The surface that the binder covered was a patch of helix, strand and loop on a VRR-NUC domain-containing protein from Pseudomonadota, reaching toward the C-terminal end of the chain. The binder was a 126-residue nanobody. All structures and binding effects here were model predictions, and experiments might show otherwise.

Target: MLEKEIEKYLCDQIKKVGGTCEKFTSPNRRSVPDRLITLPFQPIFFVECKAPKKKPTEAQERDHQRRREMGVHVYVIDSKESVDTLLLYRLPVEGDYAH

Starting nanobody: QVQLVESGGGLVQAGGSLRLSCAASGNLYSINIYGWYRQTPGSQRELVATIEFRGGGGAGNTNYVDSVKGRFTISGDNAKNTVYLQMSSLKPEDTAVYYCNLLDIDERRGDLYSYWGQGTQVTVSS

The two are predicted to dock like this:
Amino acid sequence: MLEKEIEKYLCDQIKKVGGTCEKFTSPNRRSVPDRLITLPFQPIFFVECKAPKKKPTEAQERDHQRRREMGVHVYVIDSKESVDTLLLYRLPVEGDYAH
Amino acid sequence: QVQLVESGGGLVQAGGSLRLSCAASGNLYSINIYGWYRQTPGSQRELVATIEFRGGGGAGNTNYVDSVKGRFTISGDNAKNTVYLQMSSLKPEDTAVYYCNLLDIDERRGDLYSYWGQGTQVTVSS
Repeated sequence: MLEKEIEKYLCDQIKKVGGTCEKFTSPNRRSVPDRLITLPFQPIFFVECKAPKKKPTEAQERDHQRRREMGVHVYVIDSKESVDTLLLYRLPVEGDYAH
Repeated sequence: QVQLVESGGGLVQAGGSLRLSCAASGNLYSINIYGWYRQTPGSQRELVATIEFRGGGGAGNTNYVDSVKGRFTISGDNAKNTVYLQMSSLKPEDTAVYYCNLLDIDERRGDLYSYWGQGTQVTVSS
């Protein structure tokens, strides 16, 4: 499975639940996370998409850690299963709107 | 690596009770969300209940789907990496294979892991 296919799956699933899945770039920084995710009534978070079993580069990991140290969530996905896991973790269970 | 083993399924009459157990083996990160799911032939697995543990010895945050609220209780024993589903007032429509799921989250790296058990059959006769 290609990285682009995993990224498409992520964005499709996010849109199904009323979220947005925007390409993230920064004119001043390289190696920023691939996607900025919004979900209704929840804090934003970032997602780095990789081909199966691939890891972020060292430069990417430094950028991700800087964001995490400031309390910003950055997740790494490399499969449809990891996308499904992310959604289970970040989406509210039935009737729960405040998380 | 991490393995989940469910137990406690069986045959019970309507109105009866069963207690399912799910034991996780292996090393876990600090955020762990256990879920009970159920599946009937020809349908997708559906969520029943979850319990979330963050960073240690809390009682865990629980959530339930509406169809089981007041009848099912999820609980956990952190020291044994084990969670339970106490099912009461069972109905024929609760008949399914029940699966335990574990989400194991590494916040330091942003890695997300999911594990599934083999399932345990629950059959509720009328």

Numbering runs sequentially along each chain rather than following an antibody scheme. At the start, the nanobody's CDR3 lay against the target's R68, Y75, V76 and the helical stretch from T85 to Y89. CDR1 and CDR2 also reached Y89, while framework residues met the target's V93 and E94. Every change below was made in the nanobody, on the running best.

## Design 1: R109K and G110Y

It seemed from the prediction that R109K and G110Y together were highly unfavorable to binding. In CDR3, R109 had made a backbone hydrogen bond to the target's R68, and G110 had paired backbone to backbone with its V76. The variant could not be placed reliably. Lysine preserved the charge, so a bulky ring replacing glycine was the likelier cause.

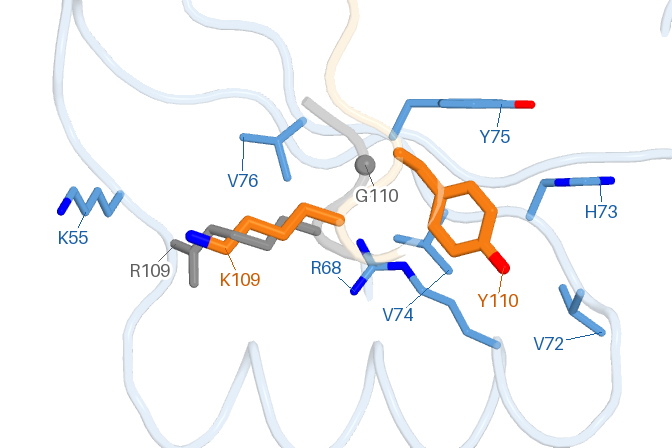
G110Y and R109K laid onto the earlier pose near R68 and V76, with old side chains gray, new ones orange and target residues blue. In every panel, a dashed line is a polar contact in that particular model; a bond that most other predictions lack is treated as absent in the text.

## Design 2: I105K and G110V

I105K with G110V was expected to weaken the complex greatly. The model found no dependable binding arrangement. Lysine put a charge where CDR3's I105 had rested on the target's Y89, and valine may have restricted the backbone that met V76.

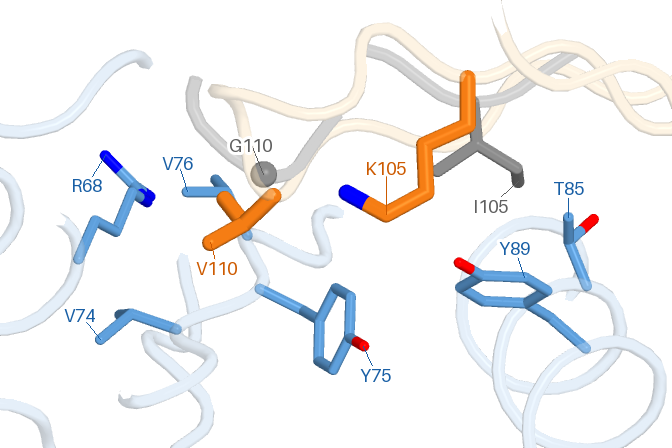
G110V and I105K laid onto the earlier pose, beside the target's V76 and Y89.

## Design 3: L103T and L112P

The computed effect of L103T and L112P was strongly unfavorable, and the pose became uncertain. Both CDR3 leucines had supplied hydrophobic contact, L103 to the target's L88 and Y89, and L112 to its Y75, T85 and L86. Polar threonine and rigid proline were probably poor substitutes on this largely nonpolar surface.

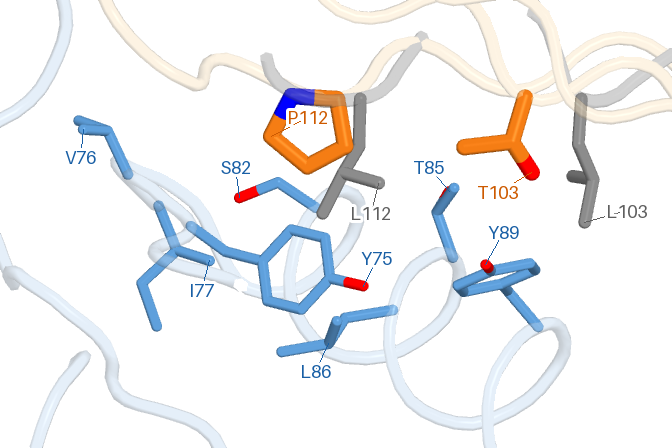
L112P and L103T with the target's Y75, T85, L86 and Y89.

## Design 4: G110P and L112I

G110P and L112I appeared, in the model, to be very damaging to binding. No trustworthy pose emerged. Proline lacks the amide hydrogen that glycine can offer in backbone pairing with the target's V76. Isoleucine kept position 112 hydrophobic, though its branching might have fitted differently against the target's Y75 and L86.

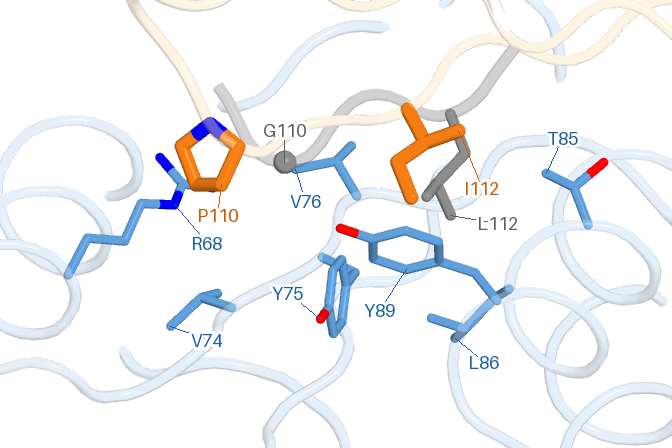
L112I and G110P near the target's Y75, V76 and L86.

## Design 5: T50L and R108S

T50L with R108S was predicted to strengthen the complex, and this design became the running best. In CDR2, T50 had only grazed the target's V93, whereas leucine settled against it. In CDR3, serine kept the backbone hydrogen bond to the target's R68 while removing a positive charge from that neighborhood. Added hydrophobic contact or reduced repulsion could have explained the gain, which came despite the loss of a backbone hydrogen bond between the nanobody's D66 and the target's E94.

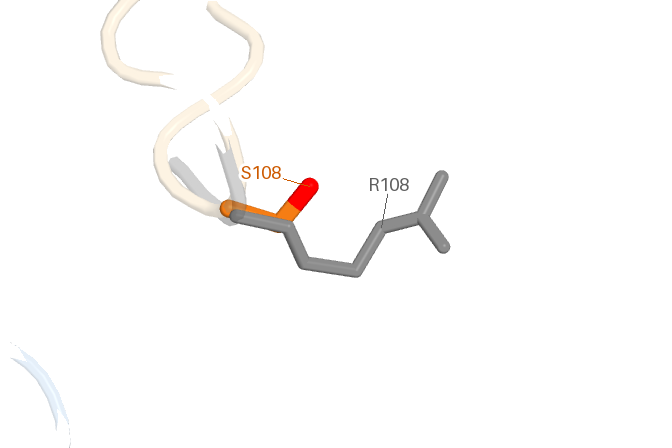
R108S, with no target residue close enough to be drawn.

## Design 6: I105T and S108T

For I105T and S108T, the predicted effect was a large loss. The nanobody no longer had a well-defined placement. Threonine offered the target's Y89 less nonpolar surface than I105 had, and at 108 it added a branch beside the backbone bond to R68. Either could have been responsible.

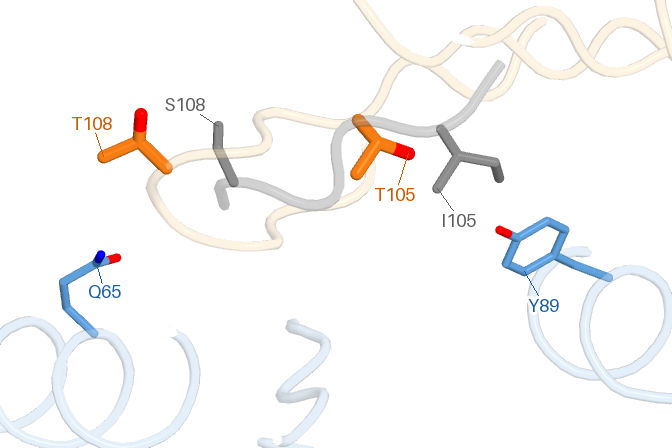
S108T and I105T with the target's Q65 and Y89.

## Design 7: L103F and Y113K

The model suggested that L103F and Y113K were markedly unfavorable. It could not position the variant with confidence. CDR3's Y113 had hardly reached the target's T85, while L103 had sat against L88 and Y89, where phenylalanine may have been too large. Y113 could still have mattered for the loop's own shape.

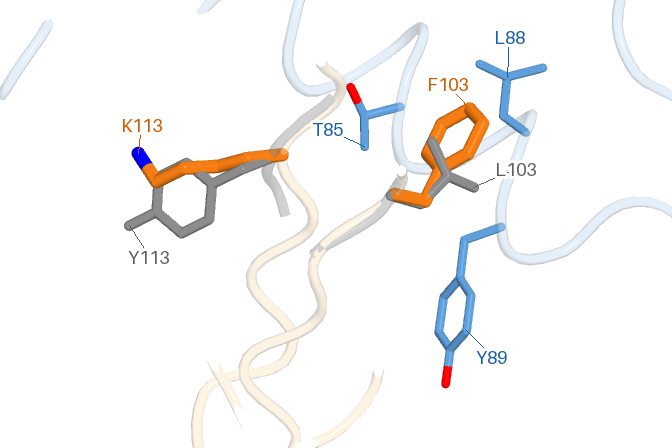
L103F and Y113K laid onto the earlier pose, near the target's T85, L88 and Y89.

## Design 8: L50W and L112E

L50W with L112E was expected to make the complex much weaker, and no convincing pose remained. Tryptophan added considerable bulk where L50 had met the target's V93. Glutamate brought a charge to a position that now contacted the target's Y75, T85, L86 and Y89, where burial would probably have been costly.

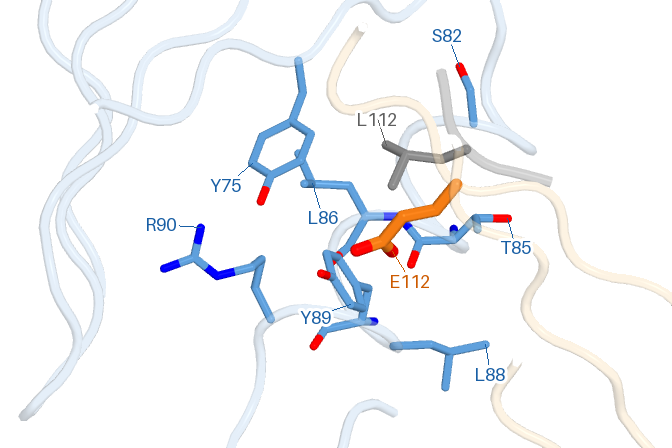
L112E laid onto the earlier pose, among the target's Y75, T85, L86 and Y89.

## Design 9: L112N and Y113N

The computed result for L112N and Y113N was heavily unfavorable. The binding geometry was unresolved. Asparagine is near leucine in size, but its polar amide was presumably ill suited to the patch around the target's Y75 and L86. Position 113 had little direct contact to lose.

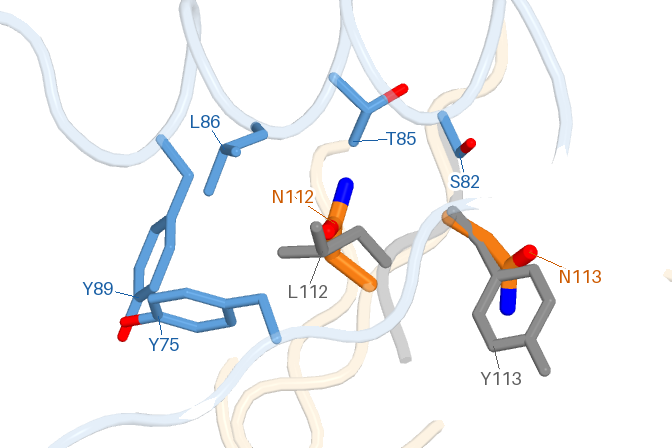
L112N and Y113N laid onto the earlier pose, near the target's Y75, T85 and L86.

## Design 10: R109H and L112F

It seemed that R109H and L112F sharply reduced predicted binding. Again the pose was unreliable. R109 had bonded to the target's R68 through backbone, which histidine could in principle have done too. Phenylalanine was hydrophobic like L112, hinting that the patch by the target's Y75 also demanded a particular shape.

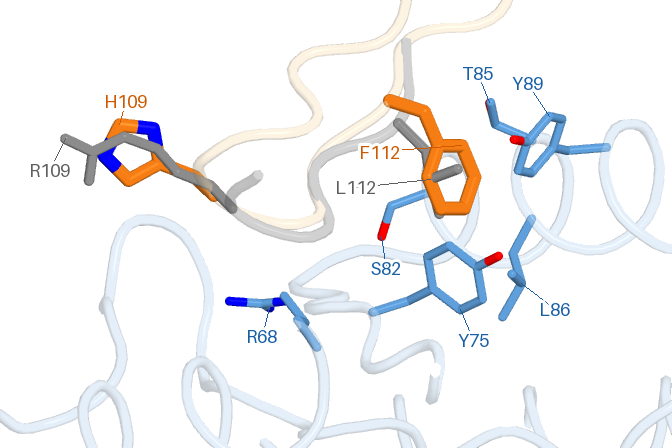
L112F and R109H with the target's R68, Y75, L86 and Y89.

## Design 11: I31Y and Y113R

I31Y with Y113R was predicted to weaken the complex substantially. In CDR1, I31 had only brushed the target's Y89 in the running best, whereas tyrosine both lay against it and hydrogen-bonded to it. R113, like Y113, scarcely met the target's T85. These contacts did not explain the loss.

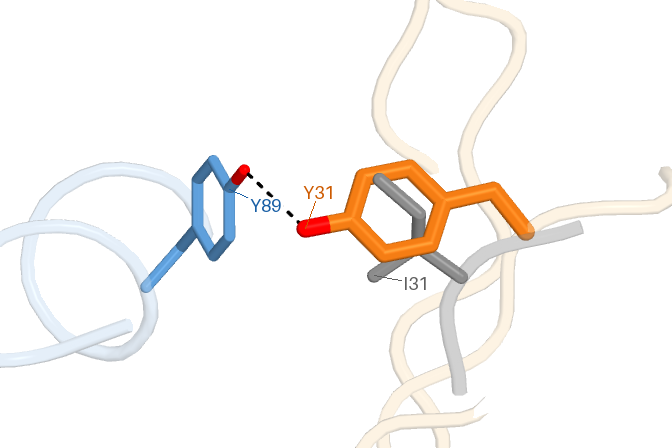
I31Y beside the target's Y89.

## Design 12: E107D and S114T

The modelled effect of the CDR3 changes E107D and S114T was decidedly unfavorable. E107 had hydrogen-bonded to the target's Y89, but the shorter aspartate only skimmed R68. T114 formed a hydrogen bond to the target's T85, which serine had simply rested against. The pose shifted, bringing the nanobody's L103 onto T85 and taking its L112 off Y75. That displacement may have outweighed the new bond.

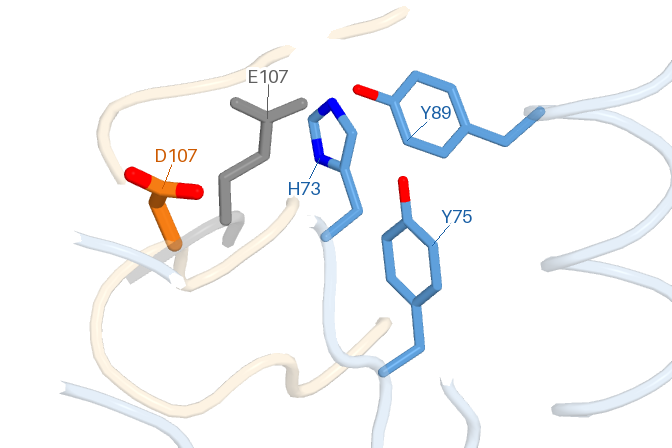
E107D with the target's H73, Y75 and Y89.

## Design 13: I33M and L103V

I33M and L103V appeared favorable to predicted binding, and both were carried into the new running best. In CDR1, the longer, flexible methionine kept isoleucine's contact with the target's Y89 and also reached H99. The smaller V103 lay against the target's T85 and Y89 instead of L88 and Y89. The nanobody's E52 gained contact and a hydrogen bond with Y89, while its E107 lost one. The pair probably improved the fit around that tyrosine, though their shares could not be separated.

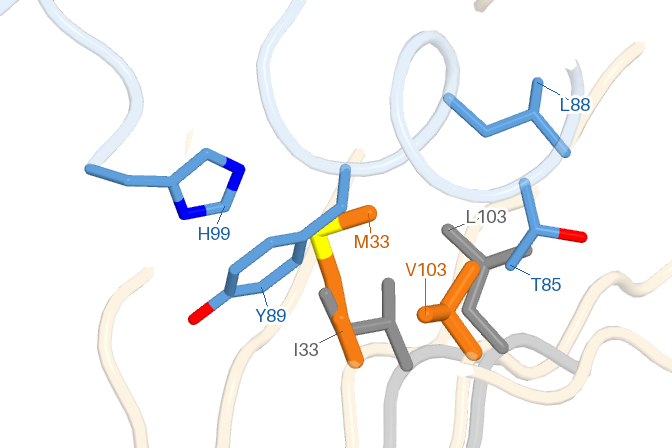
L103V and I33M with the target's T85, L88, Y89 and H99.

## Design 14: E107D and G110R

E107D with G110R was expected to weaken the complex severely. The model settled on no firm pose. E107 now made only glancing contact with the target's R68 and H73, so suspicion fell mainly on the large, charged side chain introduced opposite V76.

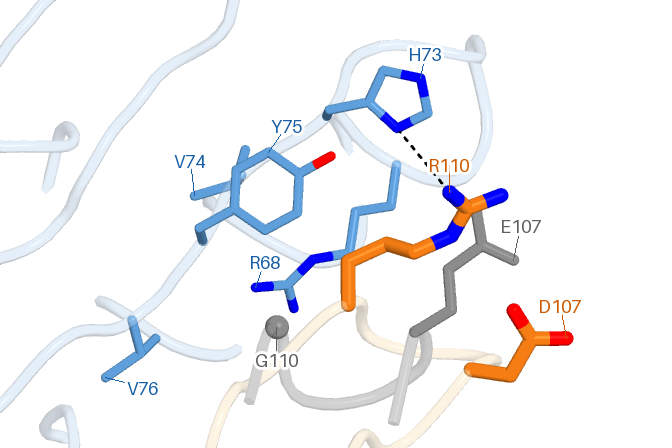
G110R and E107D near the target's R68, H73 and V76.

## Design 15: E52L and S108Y

The computed effect of E52L and S108Y was unfavorable, though less drastic than the earlier losses. In CDR2, leucine gave up E52's hydrogen bond and contact with the target's Y89 and met H99 instead. Y108 kept the backbone bond to the target's R68 but traded serine's bond to Q65 for nonpolar contact. Elsewhere, the nanobody's L50 regained a lapsed contact with V93, while its V103 left Y89 and its N63 lost a hydrogen bond to the backbone of the target's Y97. The added packing apparently did not repay those losses.

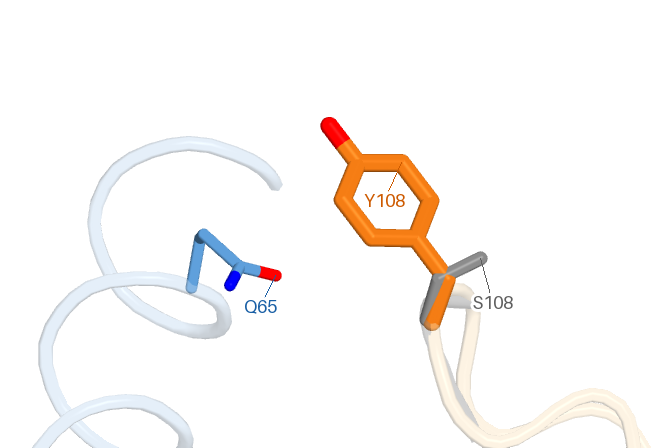
S108Y beside the target's Q65.

## Design 16: I105L and G110Q

The prediction indicated that I105L and G110Q were deeply unfavorable, leaving the pose in doubt. Leucine was a conservative replacement against the target's Y89. Glutamine, added where the backbone approached the target's V76, was the more plausible disruption.

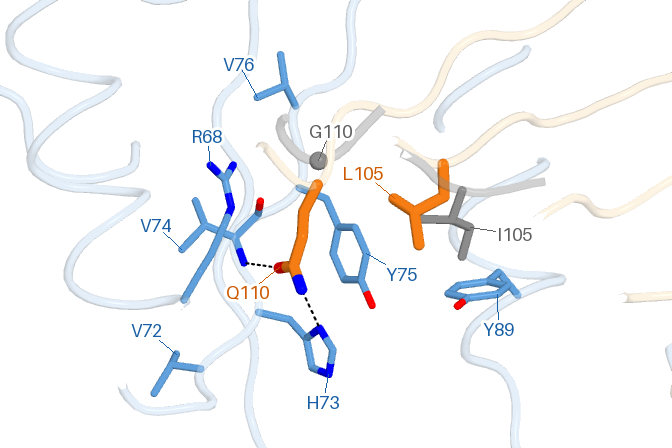
G110Q and I105L with the target's V74, V76 and Y89.

## Design 17: M33G and G110S

M33G with G110S was predicted to leave a far weaker complex. No credible placement was found. Glycine removed the side chain that had spanned the target's Y89 and H99, so this design could not show whether even serine was too large opposite V76.

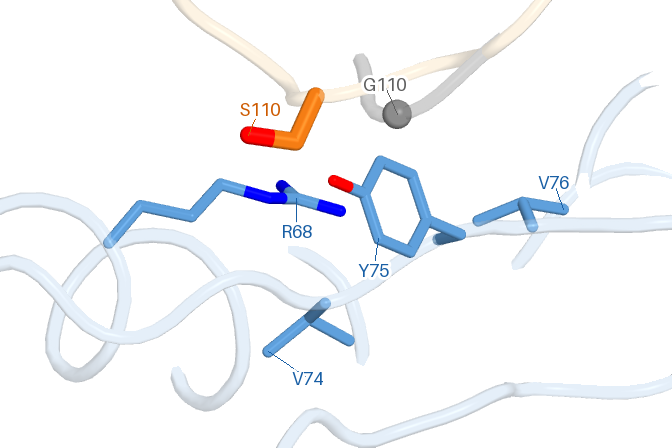
G110S near the target's R68, V74, Y75 and V76.

## Design 18: S108E and G110V

For S108E and G110V, the computed effect was a steep decline, with no secure pose. Glutamate might have complemented the target's R68, near which S108 had made backbone bonds to both Q65 and R68. Any such benefit was hidden, perhaps because valine disturbed the pairing with the target's V76.

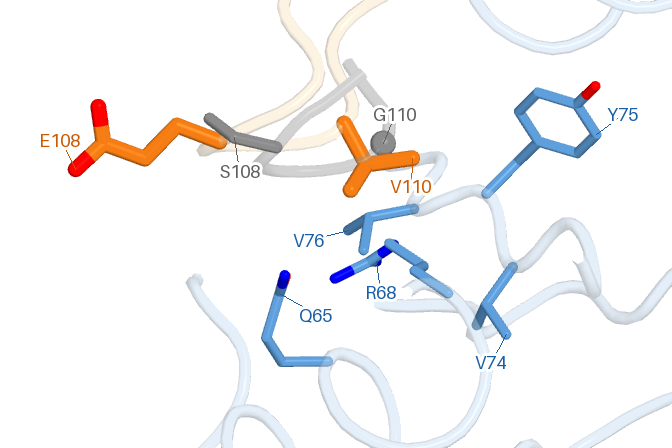
G110V and S108E with the target's Q65, R68 and V76.

## What the target wanted from a binder

The overall best was design 13, carrying I33M, T50L, L103V and R108S. Its predicted binding was far better than that of the start, with moderate confidence in the interface.

Final nanobody: QVQLVESGGGLVQAGGSLRLSCAASGNLYSINMYGWYRQTPGSQRELVALIEFRGGGGAGNTNYVDSVKGRFTISGDNAKNTVYLQMSSLKPEDTAVYYCNLVDIDESRGDLYSYWGQGTQVTVSS

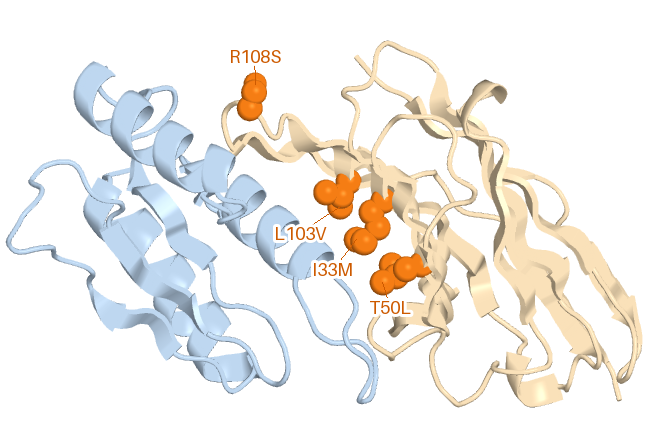
The whole final complex, with the target pale blue, the nanobody pale orange and the side chains that differ from the start as orange spheres.

The predictions favored surrounding the target's Y89 with aliphatic side chains, the nanobody's M33, V103, I105 and L112, and with hydrogen bonds from its E52 and R54. L112 also covered the target's Y75, T85 and L86. Along CDR3 they favored backbone bonding, with a small serine at 108 by the target's Q65 and R68, and glycine at 110 against V76. The framework contributed L47 on the target's V93, W116 on L88, N63 bonded to Y97 and a salt bridge from K69 to D96.

The predictions argued against replacing G110, L112 or I105, against polar or bulky residues at 103, and against giving up E52's hydrogen bond. Every design that replaced G110, L112 or I105 lost its reliable pose. Because changes always came in pairs, these preferences remained inferences, firmest at G110 and L112, where many different replacements met the same result.